# Substitutions in a minibinder against an apicomplexan DnaJ domain protein

The target is a putative DnaJ domain-containing protein from Apicomplexa, possibly just one domain of it: MTKDMKGFEAPMTRSEAYQILRLGPTASKEKILQTHKQLMLRNHPDNGGSTYVAAKVNEAKEKLLRG

The starting design is an 89-residue minibinder: PLEEIKEKLELIKVIMKNASLKELEVVIEDFKKAGNVDMYLILKEYVDETKKEGVSNMTGKGVAELILNDIDTYPEEFEEELEELKANQ

In silico complex, binder last:
């Protein structure tokens, strides 16, 4: 049984994580970490960012580095 | 600063692919608290218009796409609308 109903939160996929970081699947671990750091800085609340968005950027990095 | 607005909208589009307007409203409130007046006013305006037109199944991605399309199609009109929203604050 699938849970593809609109409005339900689903676990982030690796495809979505790559899209958030704007990286391809061949990106190195170093590039993932560098991109994550830049996106976190730009999306920090002190710089006019959303904590919700920042949390998702963090989740994308963790998805790609821990599976 | 349309470039910065577009960058944040591209993130919202991906992040909120399946998110409801209620989840987008959390993001809108985050921008208000952070002092990002541009993002707050634009997102709020488009969400309010979406609710008024009765599009009940709109996603956060959908709203972001509407705004991005307007920026790409009518950038000068978009900037004028944003300045009017700021003036009416």
């Amino acid at each position: 049984m699938t849970k593809d109903m609109k409005g339900f939160e689903a676990p982030m996929t690796r495809s979505e994580a790559y899209q958030i970081l704007r990286l391809g699947p061949t990106a190195s671990k170093e590039k993932i970490l560098q991109t994550h750091k830049q996106l976190m800085l730009r999306n920090h609340p002190d710089n006019g960012g959303s904590t919700y968005v920042a949390a998702k950027v963090n989740e994308a990095k963790e998805k790609l580095l821990r599976g | 600063p349309l470039e910065e607005i577009k960058e944040k909208l591209e993130l919202i589009k991906v992040i909120m692919k399946n998110a409801s307007l209620k989840e987008l409203e959390v993001v809108i409130e985050d921008f208000k608290k952070a002092g990002n007046v541009d993002m707050y006013l634009i997102l709020k305006e488009y969400v309010d218009e979406t609710k008024k037109e009765g599009v009940s199944n709109m996603t956060g991605k959908g709203v972001a796409e509407l705004i991005l399309n307007d920026i790409d199609t009518y950038p000068e009109e978009f900037e004028e609308e944003l300045e009017e929203l700021k003036a009416n604050q």

The binder's first helix lies against target Q19, I20, R42, V53 and K56. Its second helix meets the target's P45–S50 loop and the helical residues T51 and Y52 just beyond.

All structures and binding outcomes here come from computation, and none is measured. Each round makes one substitution in the parent sequence, the best design so far, and is compared with it. The parent changes only where stated.

## Round 1: D to G at position 30

Q: Binder D30, in helix 2, hydrogen-bonds to target S50 and the backbone of T51 and Y52. What would you expect from G?

A: Expect weaker binding, according to the model. G only grazes target G49 and S50. Binder V27 gains a backbone hydrogen bond to S50, which apparently cannot replace the carboxylate's bonds.

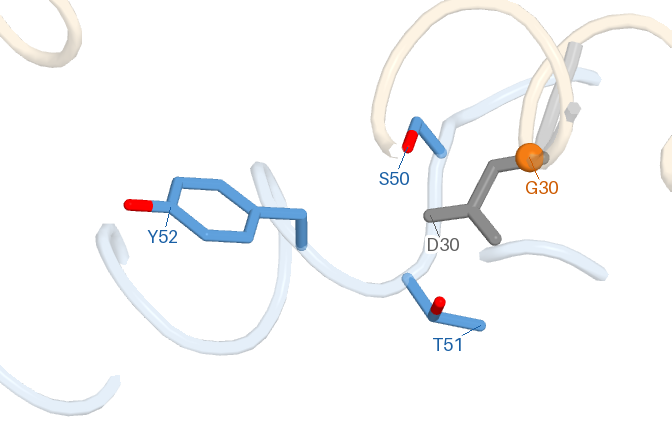
D to G at position 30 near target S50, T51 and Y52, with the old side chain gray, the new one orange and target residues blue. These views use one predicted model apiece and draw its polar contacts as dashes; the text follows the consensus of the predictions, so the two can differ.

## Round 2: V to R at position 14

Q: Binder V14, in helix 1, rests against target Q19 and I20. Is the R variant a stronger or weaker binder?

A: Stronger, by prediction, and it becomes the parent. R hydrogen-bonds to the backbone of Q19 and I20, which likely outweighs the like charge of nearby target R22. Binder K17 and E23 also gain hydrogen bonds, to target Q19 and Y52 respectively.

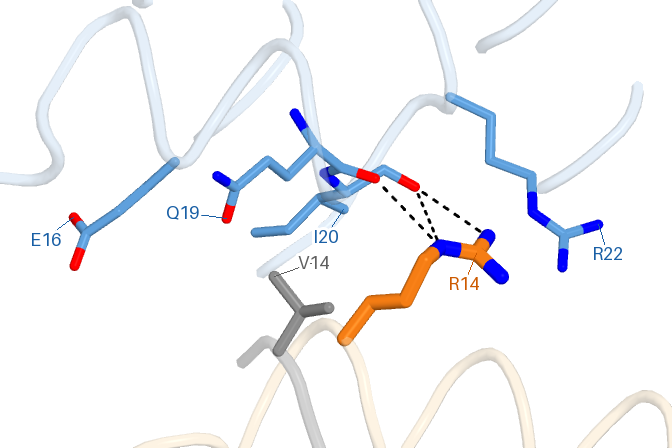
V to R at position 14, with target E16, Q19, I20 and R22.

## Round 3: D to G at position 30

Q: In the new parent, binder D30 still bonds to target S50, T51 and Y52. Should I prioritize G?

A: No, predicted binding falls. G merely brushes the target, and R14 does not appear to make D30's bonds dispensable.

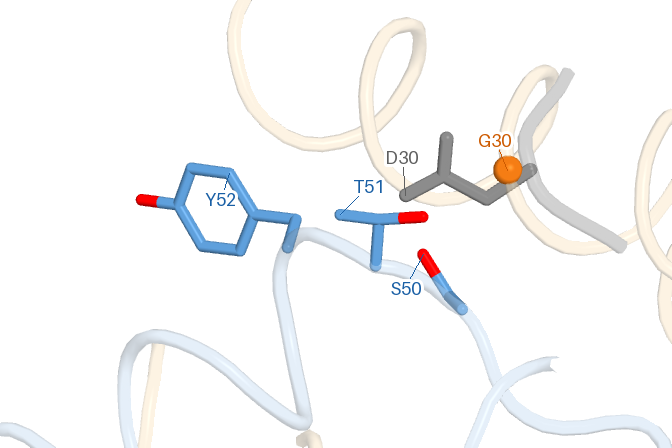
D to G at position 30, with target S50, T51 and Y52.

## Round 4: R to K at position 14

Q: Binder R14 bonds to the backbone of target Q19 and I20. Does K tighten or loosen the modelled complex?

A: It loosens it greatly. K touches both residues but loses the hydrogen bonds. Since the charge is unchanged, arginine's broad guanidinium group is probably what matters.

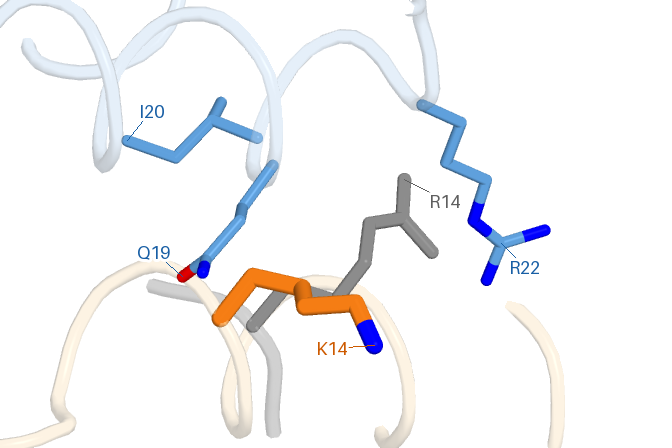
R to K at position 14, with target Q19, I20 and R22.

## Round 5: F to A at position 31

Q: Binder F31, in helix 2, lies against target G48, G49 and S50. Is A enhancing, neutral or detrimental to predicted affinity?

A: Strongly detrimental, and the model finds no reliable placement for the binder. Glycines leave their backbone exposed, offering a surface that a ring can plausibly cover and a methyl group cannot.

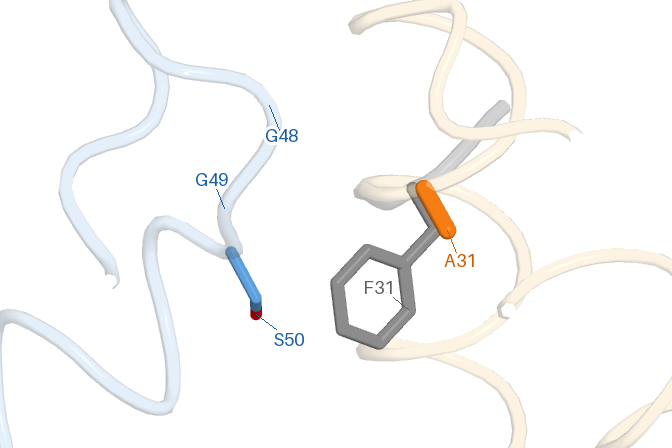
F to A at position 31, with target G48, G49 and S50.

## Round 6: A to G at position 34

Q: Binder A34, in helix 2, sits against target G48. What would you expect from G?

A: Expect much weaker binding in the model. G hardly reaches target P45 and G48. Losing the methyl group may both open a gap and make the helix less stable.

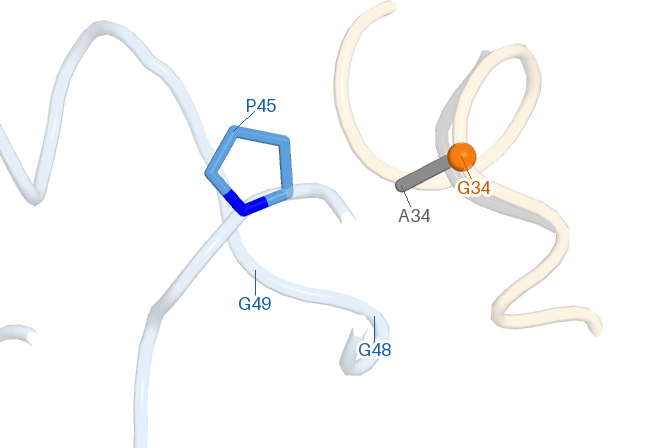
A to G at position 34, with target P45, G48 and G49.

## Round 7: I to V at position 15

Q: Binder I15, in helix 1, contacts target I20, V53 and K56. Is the V variant stronger or weaker?

A: Stronger, as computed, and V is carried forward. It keeps I20 and K56 but loses V53, and binder K17 loses its bond to target Q19. The contacts do not explain the gain.

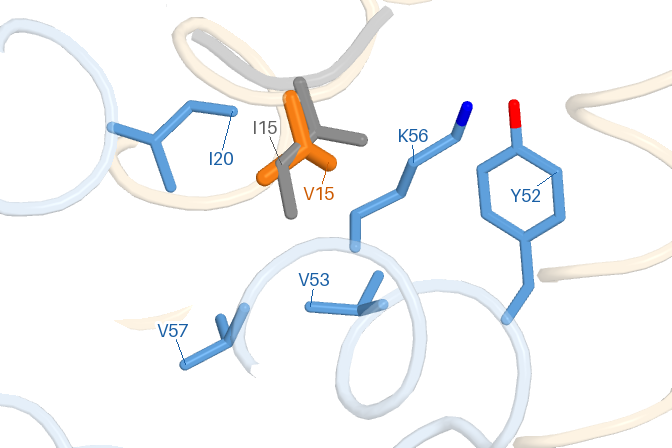
I to V at position 15, with target I20, Y52, V53, K56 and V57.

## Round 8: V to N at position 15

Q: Binder V15 nestles against target I20 and K56. Should I prioritize N?

A: No, predicted binding falls steeply, and no dependable complex emerges. A polar amide probably suits this largely nonpolar patch poorly.

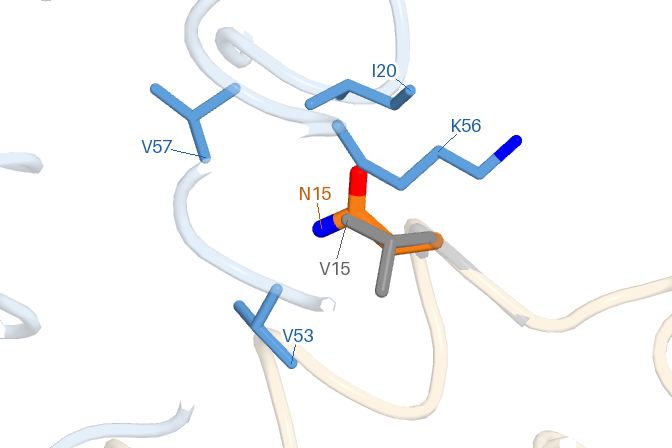
V to N at position 15, laid onto the earlier design's pose, with target I20, V53, K56 and V57.

## Round 9: F to T at position 31

Q: Binder F31 covers target G48 to S50. Does T tighten or loosen the modelled complex?

A: It loosens it sharply. T keeps no consistent contact, probably being too short, and binder E10 loses its salt bridge with target R22.

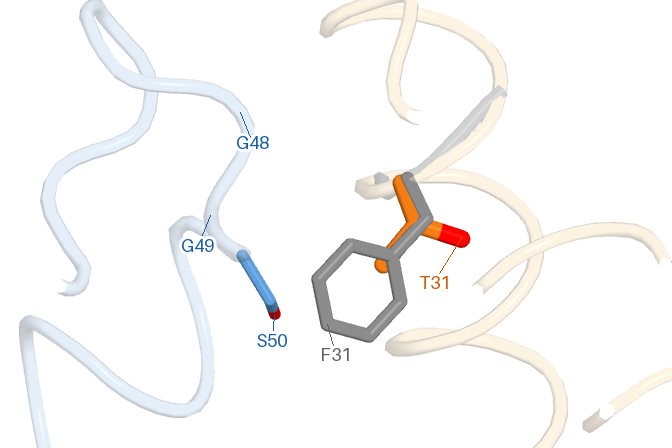
F to T at position 31, with target G48, G49 and S50.

## Round 10: N to M at position 18

Q: Binder N18, in a loop, only skims target E16. Is M enhancing, neutral or detrimental?

A: About neutral for predicted affinity, so N stays. M makes no lasting contact, suggesting that this position lies outside the working interface.

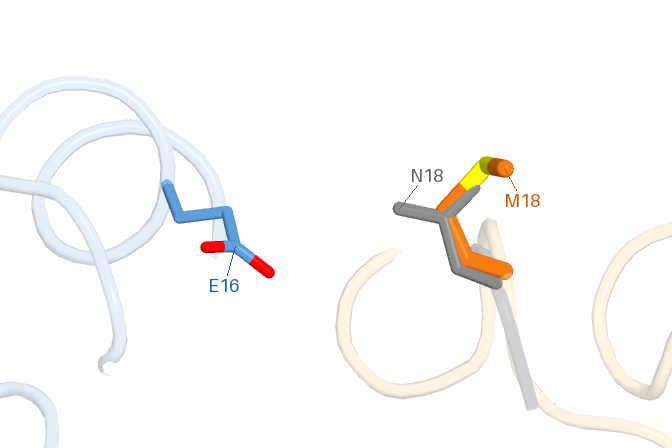
N to M at position 18, with target E16.

## Round 11: F to M at position 31

Q: Binder F31 spans target G48, G49 and S50. What would you expect from M?

A: Expect far weaker modelled binding. M touches only S50, and a new contact between binder L11 and target L39 does not compensate. Being hydrophobic seems insufficient here.

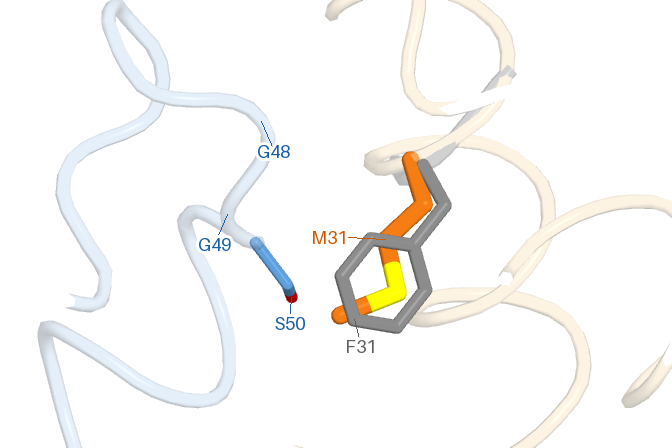
F to M at position 31, with target G48, G49 and S50.

## Round 12: E to T at position 23

Q: Binder E23, in helix 2, hydrogen-bonds to target Y52 and lies near target E9. Is the T variant stronger or weaker?

A: Stronger in the prediction, and it becomes the parent. T still touches Y52 but gives up the hydrogen bond. Removing the repulsion with E9 is probably worth more than that bond.

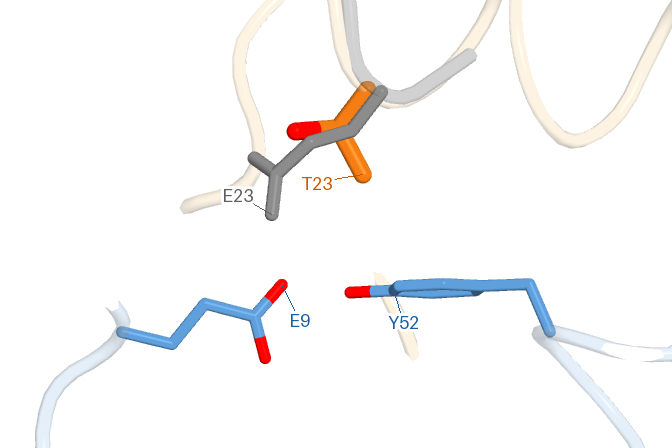
E to T at position 23, with target E9 and Y52.

## Round 13: D to G at position 30

Q: With T23 in place, binder D30 retains its bonds to target S50, T51 and Y52. Should I prioritize G here?

A: No, computed binding drops again. Binder V27 gains a backbone bond to S50 and A34 reaches target P45, but neither seems to make up for the lost aspartate.

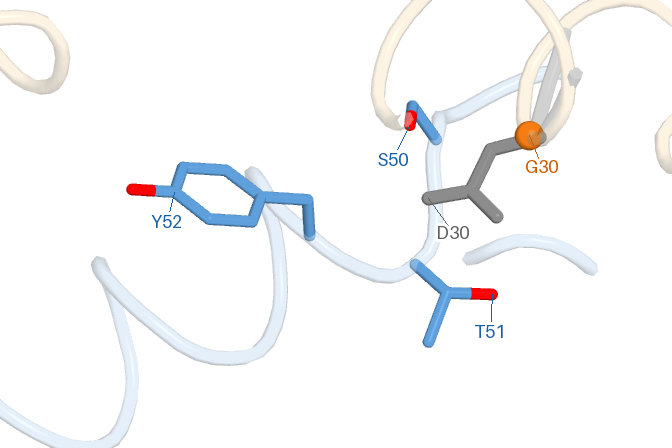
D to G at position 30, with target S50, T51 and Y52.

## Round 14: F to M at position 31

Q: Binder F31 still lies across target G48 to S50. Does M tighten or loosen this parent's modelled complex?

A: It loosens it greatly. This time M touches only G49, suggesting that a flexible chain cannot cover the whole loop surface.

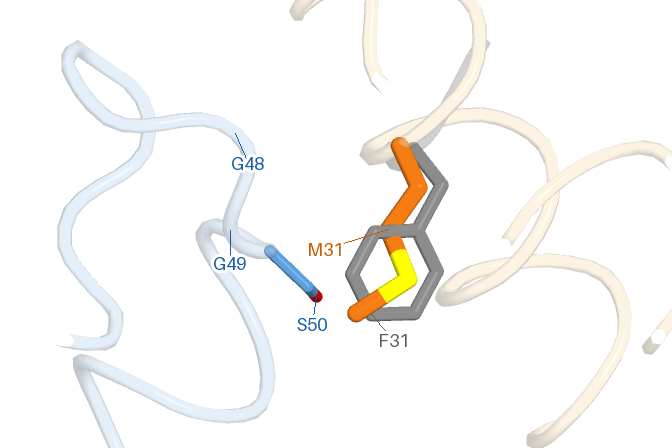
F to M at position 31, with target G48, G49 and S50.

## Round 15: V to L at position 27

Q: Binder V27, in helix 2, contacts target Y52 and V53. Is L enhancing, neutral or detrimental?

A: Detrimental to predicted affinity. L keeps Y52 but loses V53, although binder V26 gains contact with Y52. The compact shape of V may fit this space better.

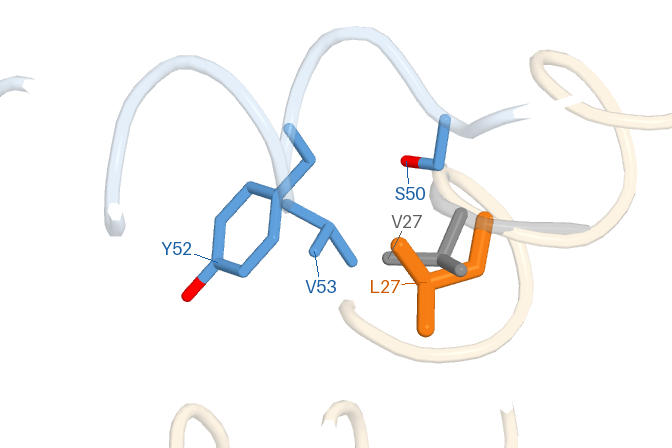
V to L at position 27, with target S50, Y52 and V53.

## Round 16: D to M at position 30

Q: Binder D30 bonds to target S50 and the backbone at the start of the following helix. What would you expect from M?

A: Expect much weaker binding, with the model unable to settle on an arrangement. Like G, M lacks the carboxylate, and its bulk may also crowd the site.

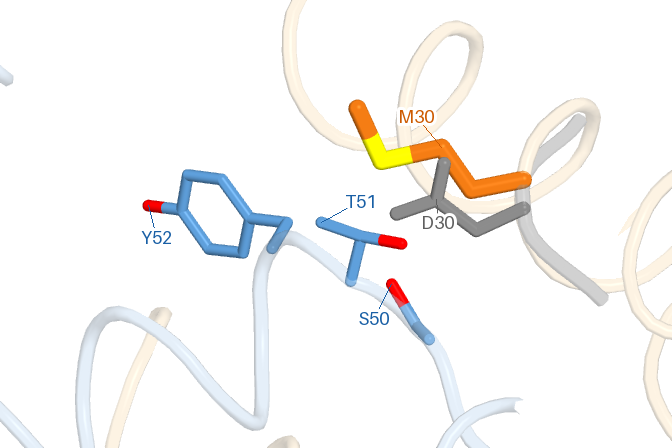
D to M at position 30, with target S50, T51 and Y52.

## Round 17: R to M at position 14

Q: Binder R14 bonds to the backbone of target Q19 and I20, beside R22. Is the M variant stronger or weaker?

A: Far weaker, by prediction. M touches Q19 and I20 without bonding to them. It removes the like charge near R22, but the hydrogen bonds appear to matter more.

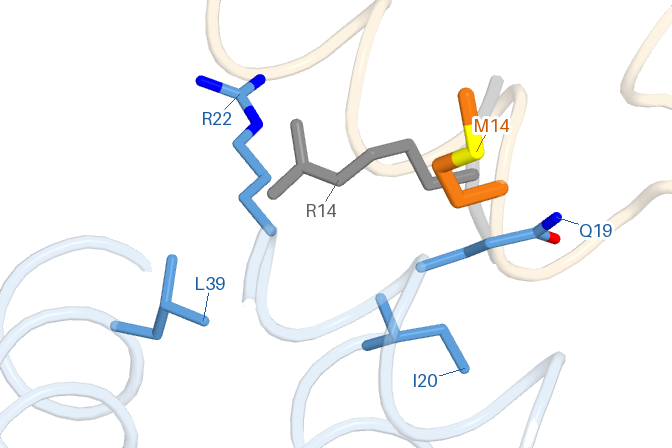
R to M at position 14, with target Q19, I20, R22 and L39.

## Round 18: F to Q at position 31

Q: Binder F31 rests on target G48, G49 and S50. Should I prioritize Q?

A: No, predicted binding falls heavily, and the binder's placement becomes uncertain. A flexible polar side chain is probably a poor stand-in for a flat ring.

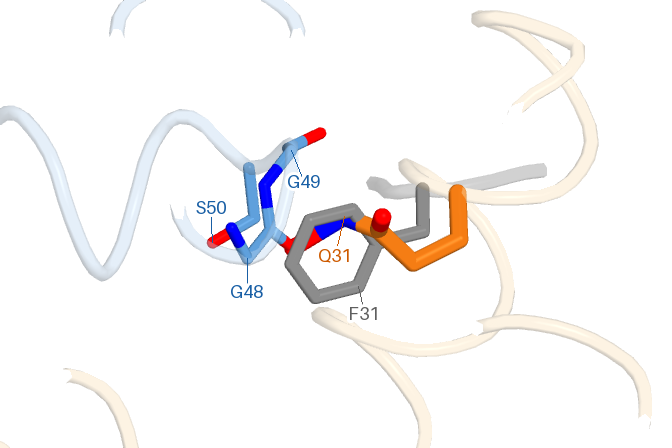
F to Q at position 31, with target G48, G49 and S50.

## Round 19: F to L at position 31

Q: The ring of binder F31 meets target G48 to S50. Does L tighten or loosen the modelled complex?

A: It loosens it greatly. L keeps G49 and S50 but misses G48, as does every replacement here that yields a usable model. The ring's reach and flatness are likely what count.

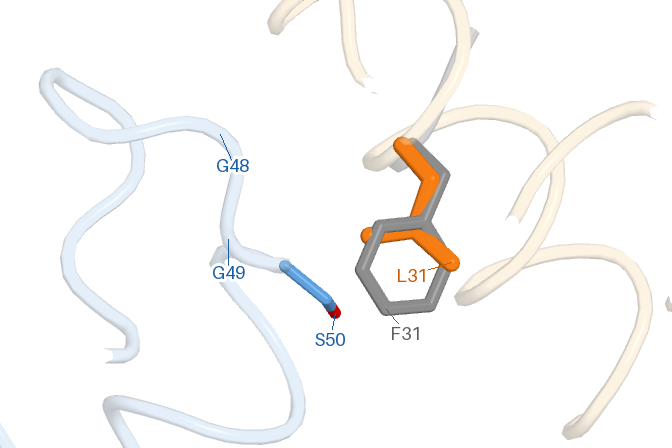
F to L at position 31, with target G48, G49 and S50.

## What this target wants from a binder

The best design comes from round 12 and carries V to R at position 14, I to V at position 15 and E to T at position 23. It is predicted to bind far better than the start, with a confidently modelled interface.

Its sequence is: PLEEIKEKLELIKRVMKNASLKTLEVVIEDFKKAGNVDMYLILKEYVDETKKEGVSNMTGKGVAELILNDIDTYPEEFEEELEELKANQ

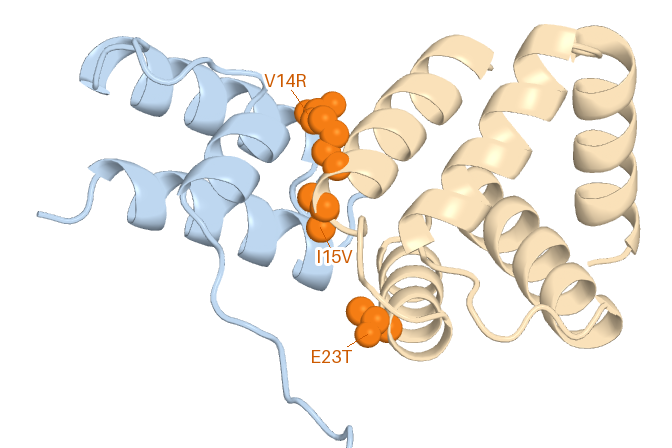
The whole final complex, with the target pale blue, the binder pale orange and side chains that differ from the start as orange spheres.

On binder helix 1, the predictions favor R at 14, bonding to the backbone of target Q19 and I20, and a small hydrophobic V at 15, against target I20 and K56. Binder E7 and E10 form salt bridges with target R42 and R22, though neither was substituted.

On helix 2, they favor an uncharged T at 23 and a compact V at 27, both against target Y52. The target's glycine-rich loop and adjoining helix call for D at 30 to supply hydrogen bonds, F at 31 to cover G48 to S50, and A at 34 to meet G48. Other aromatic residues at 31 remain untested.

The predictions argue against K or M at 14, a polar N at 15, a negative charge at 23 near target E9, the larger L at 27, G or M at 30, nonaromatic residues at 31 and G at 34.